Interviewer: The target is bacterial dihydroneopterin aldolase: MTKGIPPSSVRADDLSSDEIVIENLLVDTHIGVLDSEKGRTQKVCFNVSIRTVPGYAETVRDTGAYVSYADTVLFIEEKARFGAHVELVETWAEDVAAFVLRNPLAEEVSVRVTKSEIFQNAQGVGISIRRRRTAP

The starting minibinder is: MSEEEMRKLMQEFFRLSDELAERDPELSGLFERILFAGRRAGEEAHAKAAQILIEAIKEILAQ

Predicted complex (target, then binder):
């Protein structure tokens, strides 16, 4: 079982990934399939969790490269402000995931996109997806 | 620049950035990060960055 693990380190294949989070980002968003949703915005809640490559802290220290949660927030805000009307929460979730995974230090992303104003007794309704970086 | 003009500019940028991502996702991500740096510097810098990046992407895709 034991393989002489160095006293000061965790084995590389046992390293946990770090997780970068954006919680409950509320953005005025042109979204929905219903005619009553066209031509106006509604509050959409974004939750994004980004799993980094193993050894992320060392990579940041050694190279300065990192995964910016600020860039993800700005992507969402810019796309919501300037983008065309999006009918489905699923489309929004895929667009956010694709943006995040363009960073080679992001290994996996979970994106939840919920409409927050649809039902009085629900905080939100929508979709949650999980996507991994695809290897060639 | 009017809000409508800015909206058209940004929609063009996102469309071209998605197209670039098919060929080179890392470069597409870099250009998006440059755009966001321009936004943090102000509206004029944001618009100028978008215009420059749009032209750069068009050049790359034409090859």
């Amino acid at each position: 079982m034991t393989k002489g693990i160095p006293p000061s380190s965790v084995r590389a294949d046992d390293l946990s990934s770090d997780e970068i989070v954006i919680e409950n980002l509320l953005v005025d968003t042109h979204i929905g399939v219903l005619d009553s949703e066209k031509g106006r915005t509604q509050k959409v809640c974004f939750n994004v969790s980004i799993r980094t490559v193993p050894g992320y802290a060392e990579t940041v220290r050694d190279t300065g490269a990192y995964v910016s949660y600020a860039d993800t927030v700005l992507f969402i805000e810019e796309k919501a402000r300037f983008g065309a009307h999006v009918e489905l929460v699923e489309t929004w979730a895929e667009d956010v995931a694709a943006f995040v995974l363009r960073n080679p230090l992001a290994e996996e992303v979970s994106v939840r996109v919920t409409k927050s104003e649809i039902f009085q007794n629900a905080q939100g309704v929508g979709i949650s997806i999980r996507r991994r970086r695809t290897a060639p | 620049m009017s809000e409508e003009e800015m909206r058209k500019l940004m929609q063009e940028f996102f469309r071209l950035s998605d197209e670039l991502a098919e060929r080179d996702p890392e470069l597409s991500g870099l250009f998006e990060r440059i755009l966001f740096a321009g936004r943090r510097a102000g509206e004029e810098a944001h618009a100028k960055a978008a215009q420059i990046l749009i032209e750069a992407i068009k050049e790359i895709l034409a090859q």

Every structure and binding outcome here is a prediction, with no measurement behind it. What does E26M do in the binder?

Designer: Predicted binding is about the same, so the starting design remains the incumbent. Glu26, on helix 2, rests against target Pro104, whereas methionine only grazes Pro104 and Arg102. That packing appears to matter little.

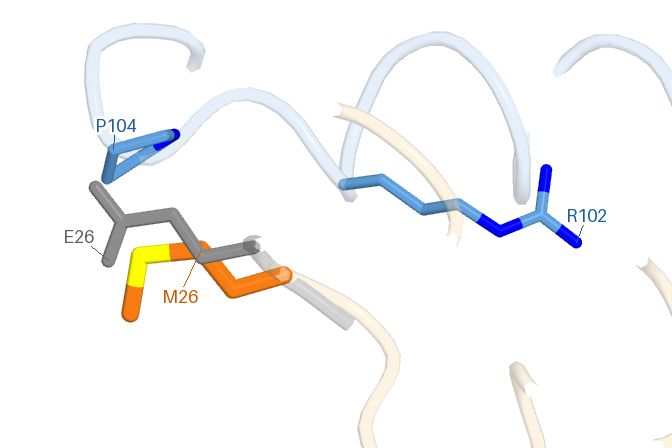
E26M is shown with the old side chain gray, the new one orange, and target Arg102 and Pro104 blue. Dashes in these pictures mark polar contacts in a single prediction; the description keeps to bonds found in a majority of the models.

Interviewer: What about L30K, on the same helix?

Designer: It is predicted to boost binding and becomes the incumbent. Neither leucine nor lysine touches the target consistently, and the salt bridge from binder Asp18 to target Arg102 disappears. The contacts don't explain the gain.

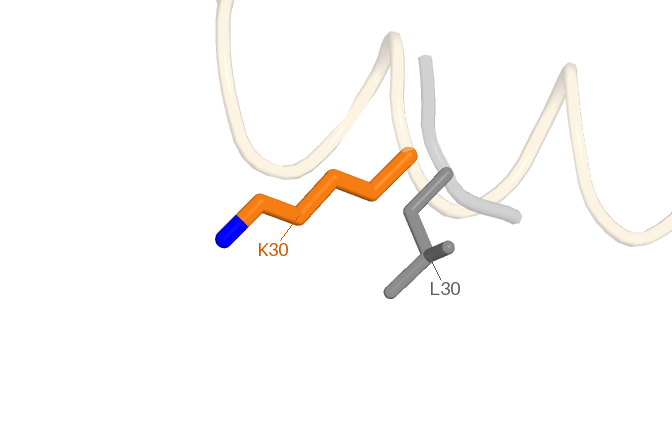
L30K is shown with no target residue near enough to draw.

Interviewer: And F14M, on helix 1?

Designer: The calculation has no real preference, so Phe14 stays. Its ring lies against target Phe75, Glu78 and Lys79, while methionine meets Phe82 instead. New polar contacts with target Arg102 elsewhere may offset any loss.

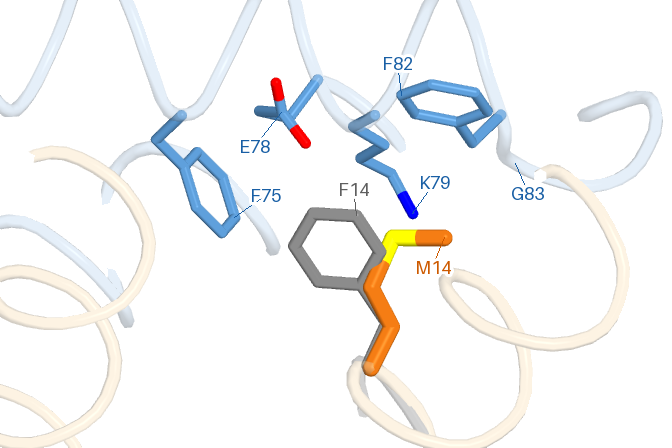
F14M is shown with target Phe75, Glu78, Lys79 and Phe82.

Interviewer: How does E32F fare, on helix 2?

Designer: Predicted binding is far stronger, and this mutant takes over. Glu32 touches target Phe99 and pairs with Arg102; phenylalanine nestles against both Phe75 and Phe99. A ring probably suits that aromatic patch better than a carboxylate, which is costly to shield from water. Meanwhile, binder Asp18 and Ser28 pick up target Arg102.

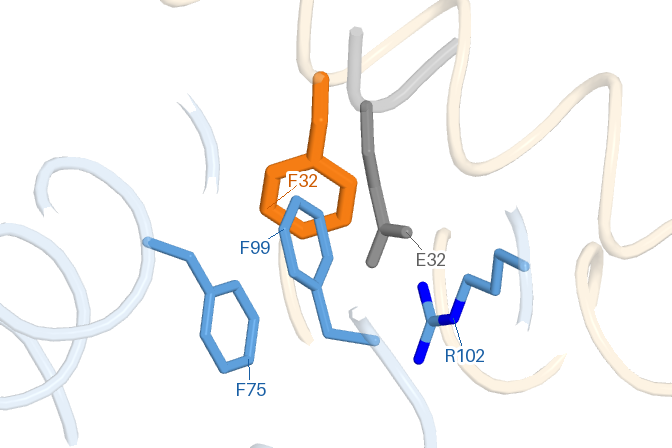
E32F is shown with target Phe75, Phe99 and Arg102.

Interviewer: What happens with E3V/S28Y/R39K/R40N?

Designer: It is a far poorer predicted binder and is dropped. Val3 loses the glutamate's salt bridge to target Arg81, and Asn40 loses a glancing contact with target Leu74. Lys39 preserves the bridges to target Glu77 and Glu78, while Tyr28 keeps a hydrogen bond to target Arg102 and adds packing. No single mutation can be blamed.

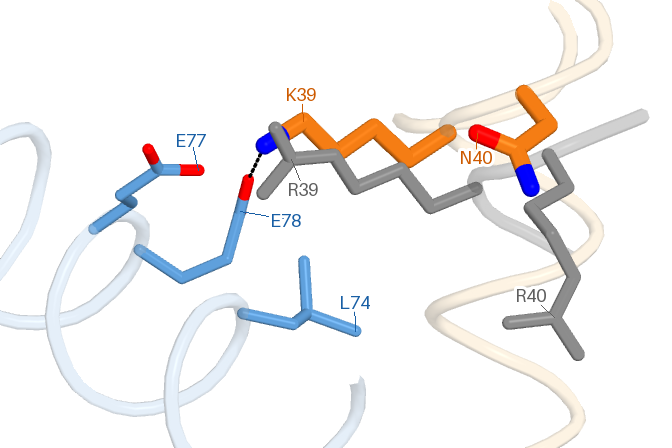
R39K and R40N are shown with target Leu74, Glu77 and Glu78.

Interviewer: And R33M, on helix 2?

Designer: Predicted binding holds level, and the incumbent stands. Methionine gives up Arg33's salt bridge to target Asp71, but binder Arg40 takes over that pairing, which may compensate.

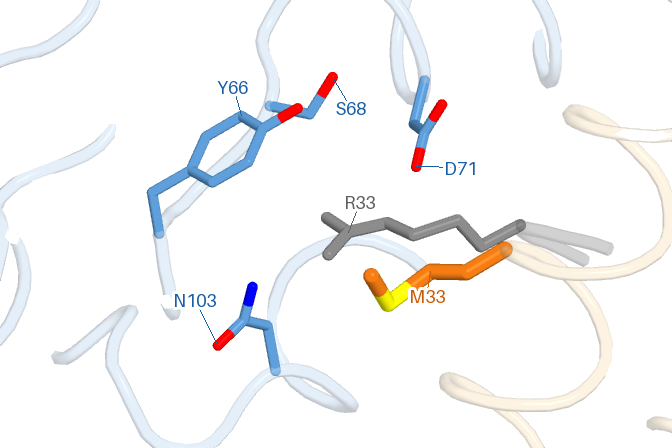
R33M is shown with target Tyr66, Ser68, Asp71 and Asn103.

Interviewer: What comes of Q11T/A21D/P25W/R33V?

Designer: The calculation strongly disfavors it. Thr11 keeps the hydrogen bond to target Phe82's backbone but loses glutamine's contact with target Gly83, and Val33 cannot form a salt bridge with target Asp71. Asp21 and Trp25 make new polar contacts with target Arg102, while binder Ser28 lets go of it. Crowding there is possible, but the effects can't be separated.

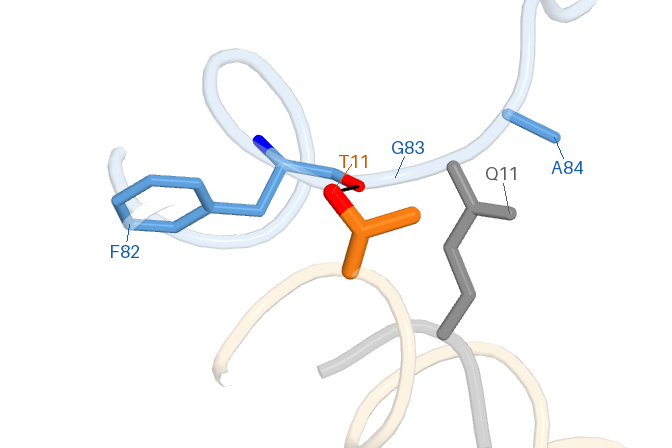
Q11T is shown with target Phe82, Gly83 and Ala84.

Interviewer: What about S17V, on helix 1?

Designer: It is predicted to diminish binding, so serine stays. Both residues merely brush target Arg102. Elsewhere, binder Phe14 loses target Phe82, and binder Phe36 trades target Glu78 for Phe99. Beta-branched valine may sit awkwardly in the helix and shift those rings.

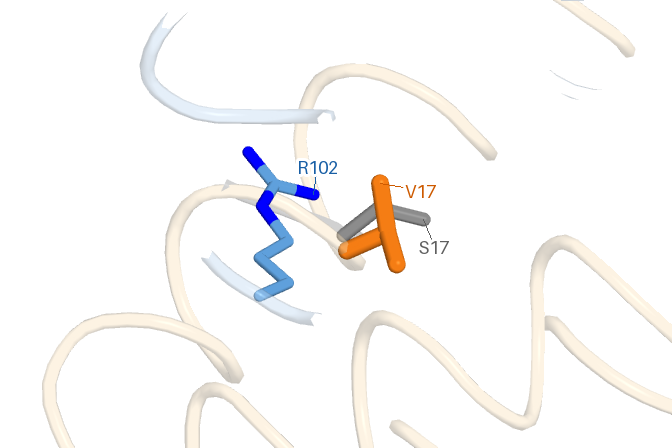
S17V is shown with target Arg102.

Interviewer: And E3L, near the start of that helix?

Designer: The calculation is indifferent, and Glu3 remains. Leucine exchanges a salt bridge with target Arg81 for nonpolar contact with Phe82, apparently an even trade.

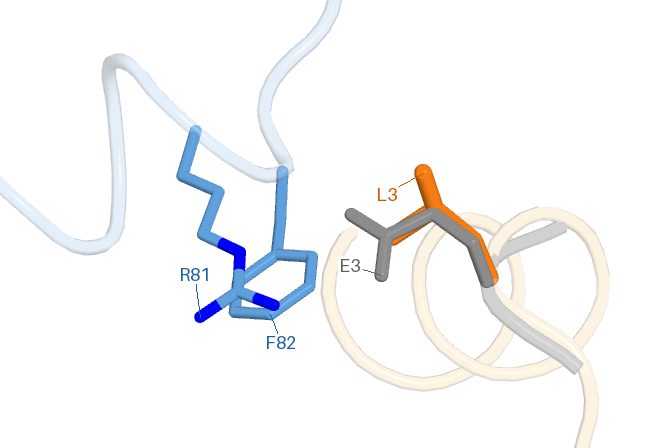
E3L is shown with target Arg81 and Phe82.

Interviewer: How about M6Y, one turn along?

Designer: Predicted binding is weaker, so Met6 is retained. Both side chains lean on target Phe82, but with tyrosine present, binder Phe14 loses that ring and binder Gln11 loses target Gly83. Tyrosine may disturb its neighbors' fit.

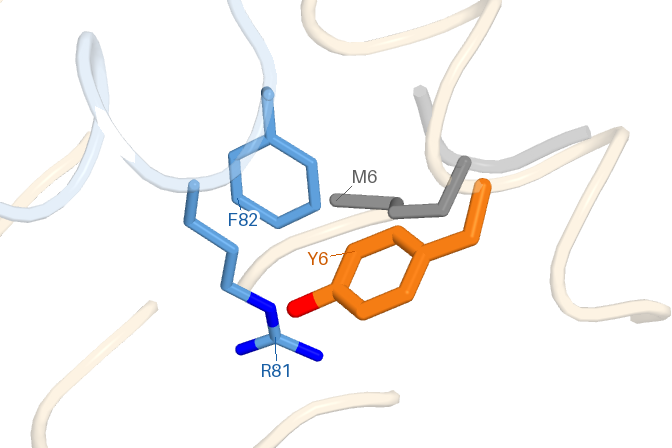
M6Y is shown with target Arg81 and Phe82.

Interviewer: What does A21E do, late in helix 1?

Designer: It is predicted to destabilize the complex and is set aside. Like alanine, glutamate lies against target Arg102, forming no salt bridge despite the opposite charge. Binder Phe14 and His46 both lose target Phe82, which may contribute.

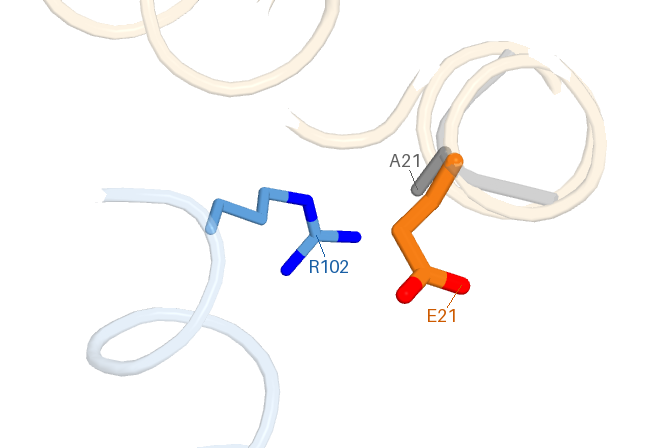
A21E is shown with target Arg102.

Interviewer: And F32Y/R33S/E43P/H46Y?

Designer: This is a better predicted binder and becomes the incumbent. Tyr32 keeps the ring contacts with target Phe75 and Phe99. Ser33 replaces the salt bridge to target Asp71 with a hydrogen bond, and binder Arg40 supplies a bridge instead. On helix 3, position 43 has no lasting target contact before or after. Tyr46 retains histidine's hydrogen bond to target Glu78 and lies against it rather than Phe82. The credit belongs to the set.

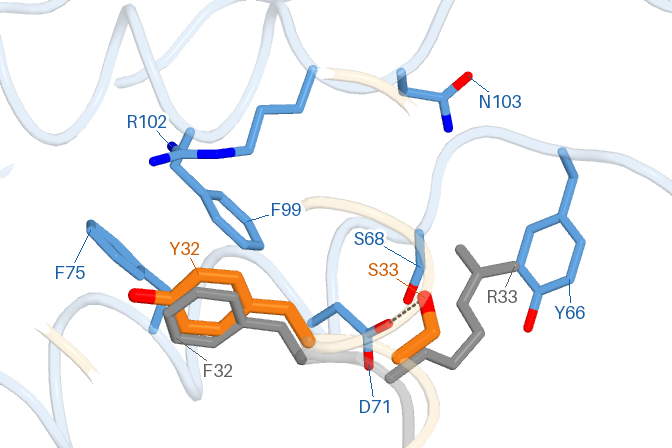
F32Y and R33S are shown with target residues including Asp71, Phe75, Phe99 and Arg102.

Interviewer: What about A45S, on helix 3?

Designer: Predicted binding hardly moves, so alanine stays. Neither residue engages the target steadily, leaving the added hydroxyl no evident role at the interface.

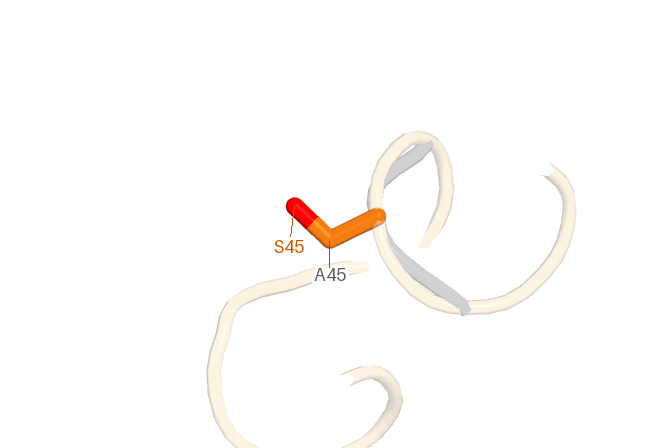
A45S is shown with no target residue within drawing range.

Interviewer: How does R39A fare, on helix 2?

Designer: It is neither favored nor disfavored by the calculation, and isn't kept. Alanine forfeits arginine's packing against target Leu74 and Glu78, plus the salt bridge to Glu78. Those contacts look dispensable, perhaps because ion pairs exposed to water often contribute little.

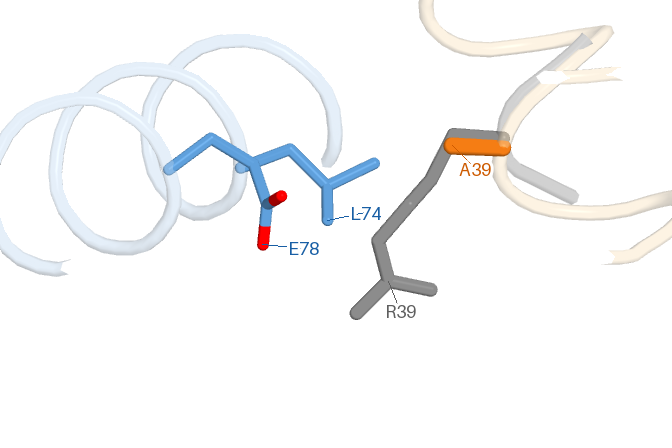
R39A is shown with target Leu74 and Glu78.

Interviewer: And G29A, on the same helix?

Designer: It is an equivalent predicted binder, so glycine remains. The added methyl turns a faint touch on target Arg102 into packing, while binder Phe36 loses target Phe99. The changes may cancel.

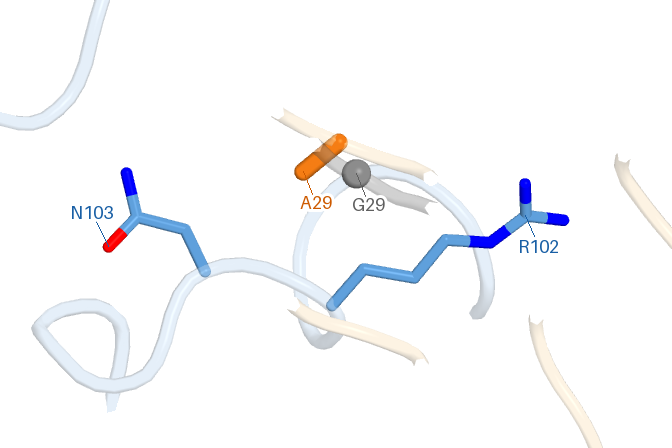
G29A is shown with target Arg102 and Asn103.

Interviewer: What happens with M6W?

Designer: Predicted binding is essentially unchanged, and the incumbent holds. Tryptophan meets target Phe82 as methionine does. Since this larger ring is tolerated, size alone is unlikely to explain the tyrosine result, although the surrounding sequence now differs.

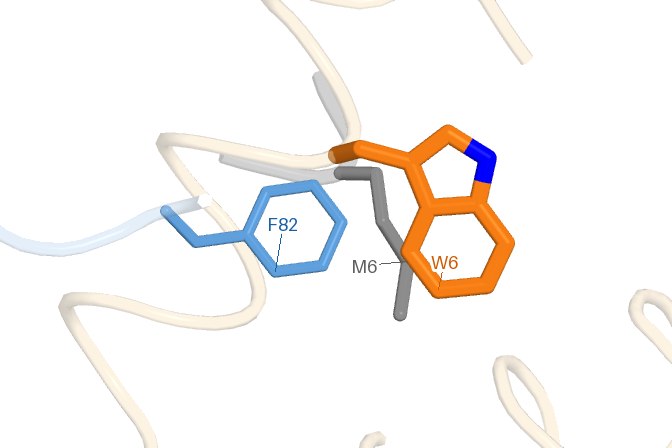
M6W is shown with target Phe82.

Interviewer: What about F36D, on helix 2?

Designer: The calculation disfavors it. Phe36 spans target Asp71, Leu74, Phe75, Glu78 and Phe99. Aspartate keeps only the Leu74 packing and brings a negative charge near Asp71, which loses its bridge to binder Arg40. Lost nonpolar contact and repulsion probably both hurt.

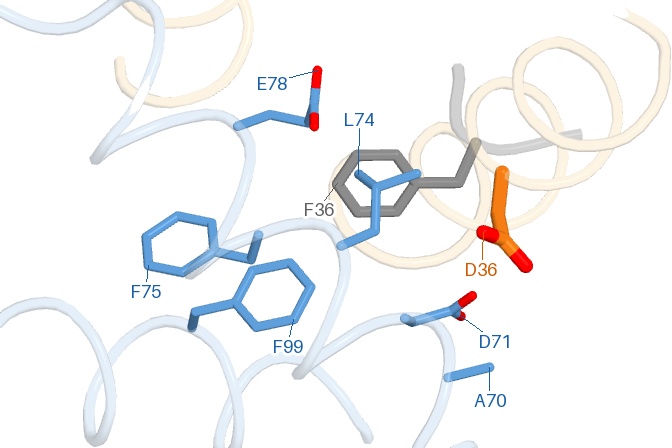
F36D is shown with target Ala70, Asp71, Leu74, Phe75, Glu78 and Phe99.

Interviewer: Which design comes out best overall?

Designer: The one carrying L30K/E32Y/R33S/E43P/H46Y, whose predicted binding is far stronger than the starting design's. Its sequence is: MSEEEMRKLMQEFFRLSDELAERDPELSGKFYSILFAGRRAGPEAYAKAAQILIEAIKEILAQ

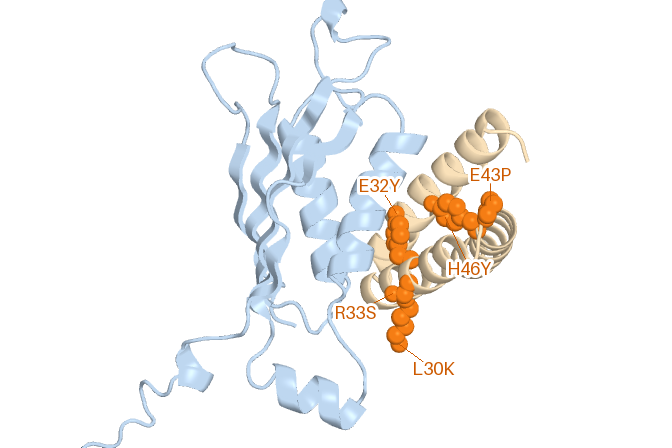
The final complex shows the target pale blue, the binder pale orange, and side chains differing from the start as orange spheres.

Interviewer: What does this target want from a binder?

Designer: The predictions favor aromatic rings at binder positions 32 and 36, covering target Phe75 and Phe99. Phenylalanine at 32 gives the largest gain from a single mutation, and tyrosine makes the same contacts. On helix 1, Met6, Met10 and Phe14 gather around target Phe82, with tryptophan tolerated at 6 and methionine at 14.

Around that core, the best model pairs binder Asp18 and Ser28 with target Arg102, binder Ser33 and Arg40 with target Asp71, and binder Tyr46 with target Glu78. Not every salt bridge is needed, since binder Glu3, Arg33 and Arg39 can each be replaced without a clear predicted cost. Lysine is favored over leucine at 30, for unclear reasons.

The predictions argue against acidic residues at binder positions 32 and 36, and also against glutamate at 21, valine at 17 and tyrosine at 6.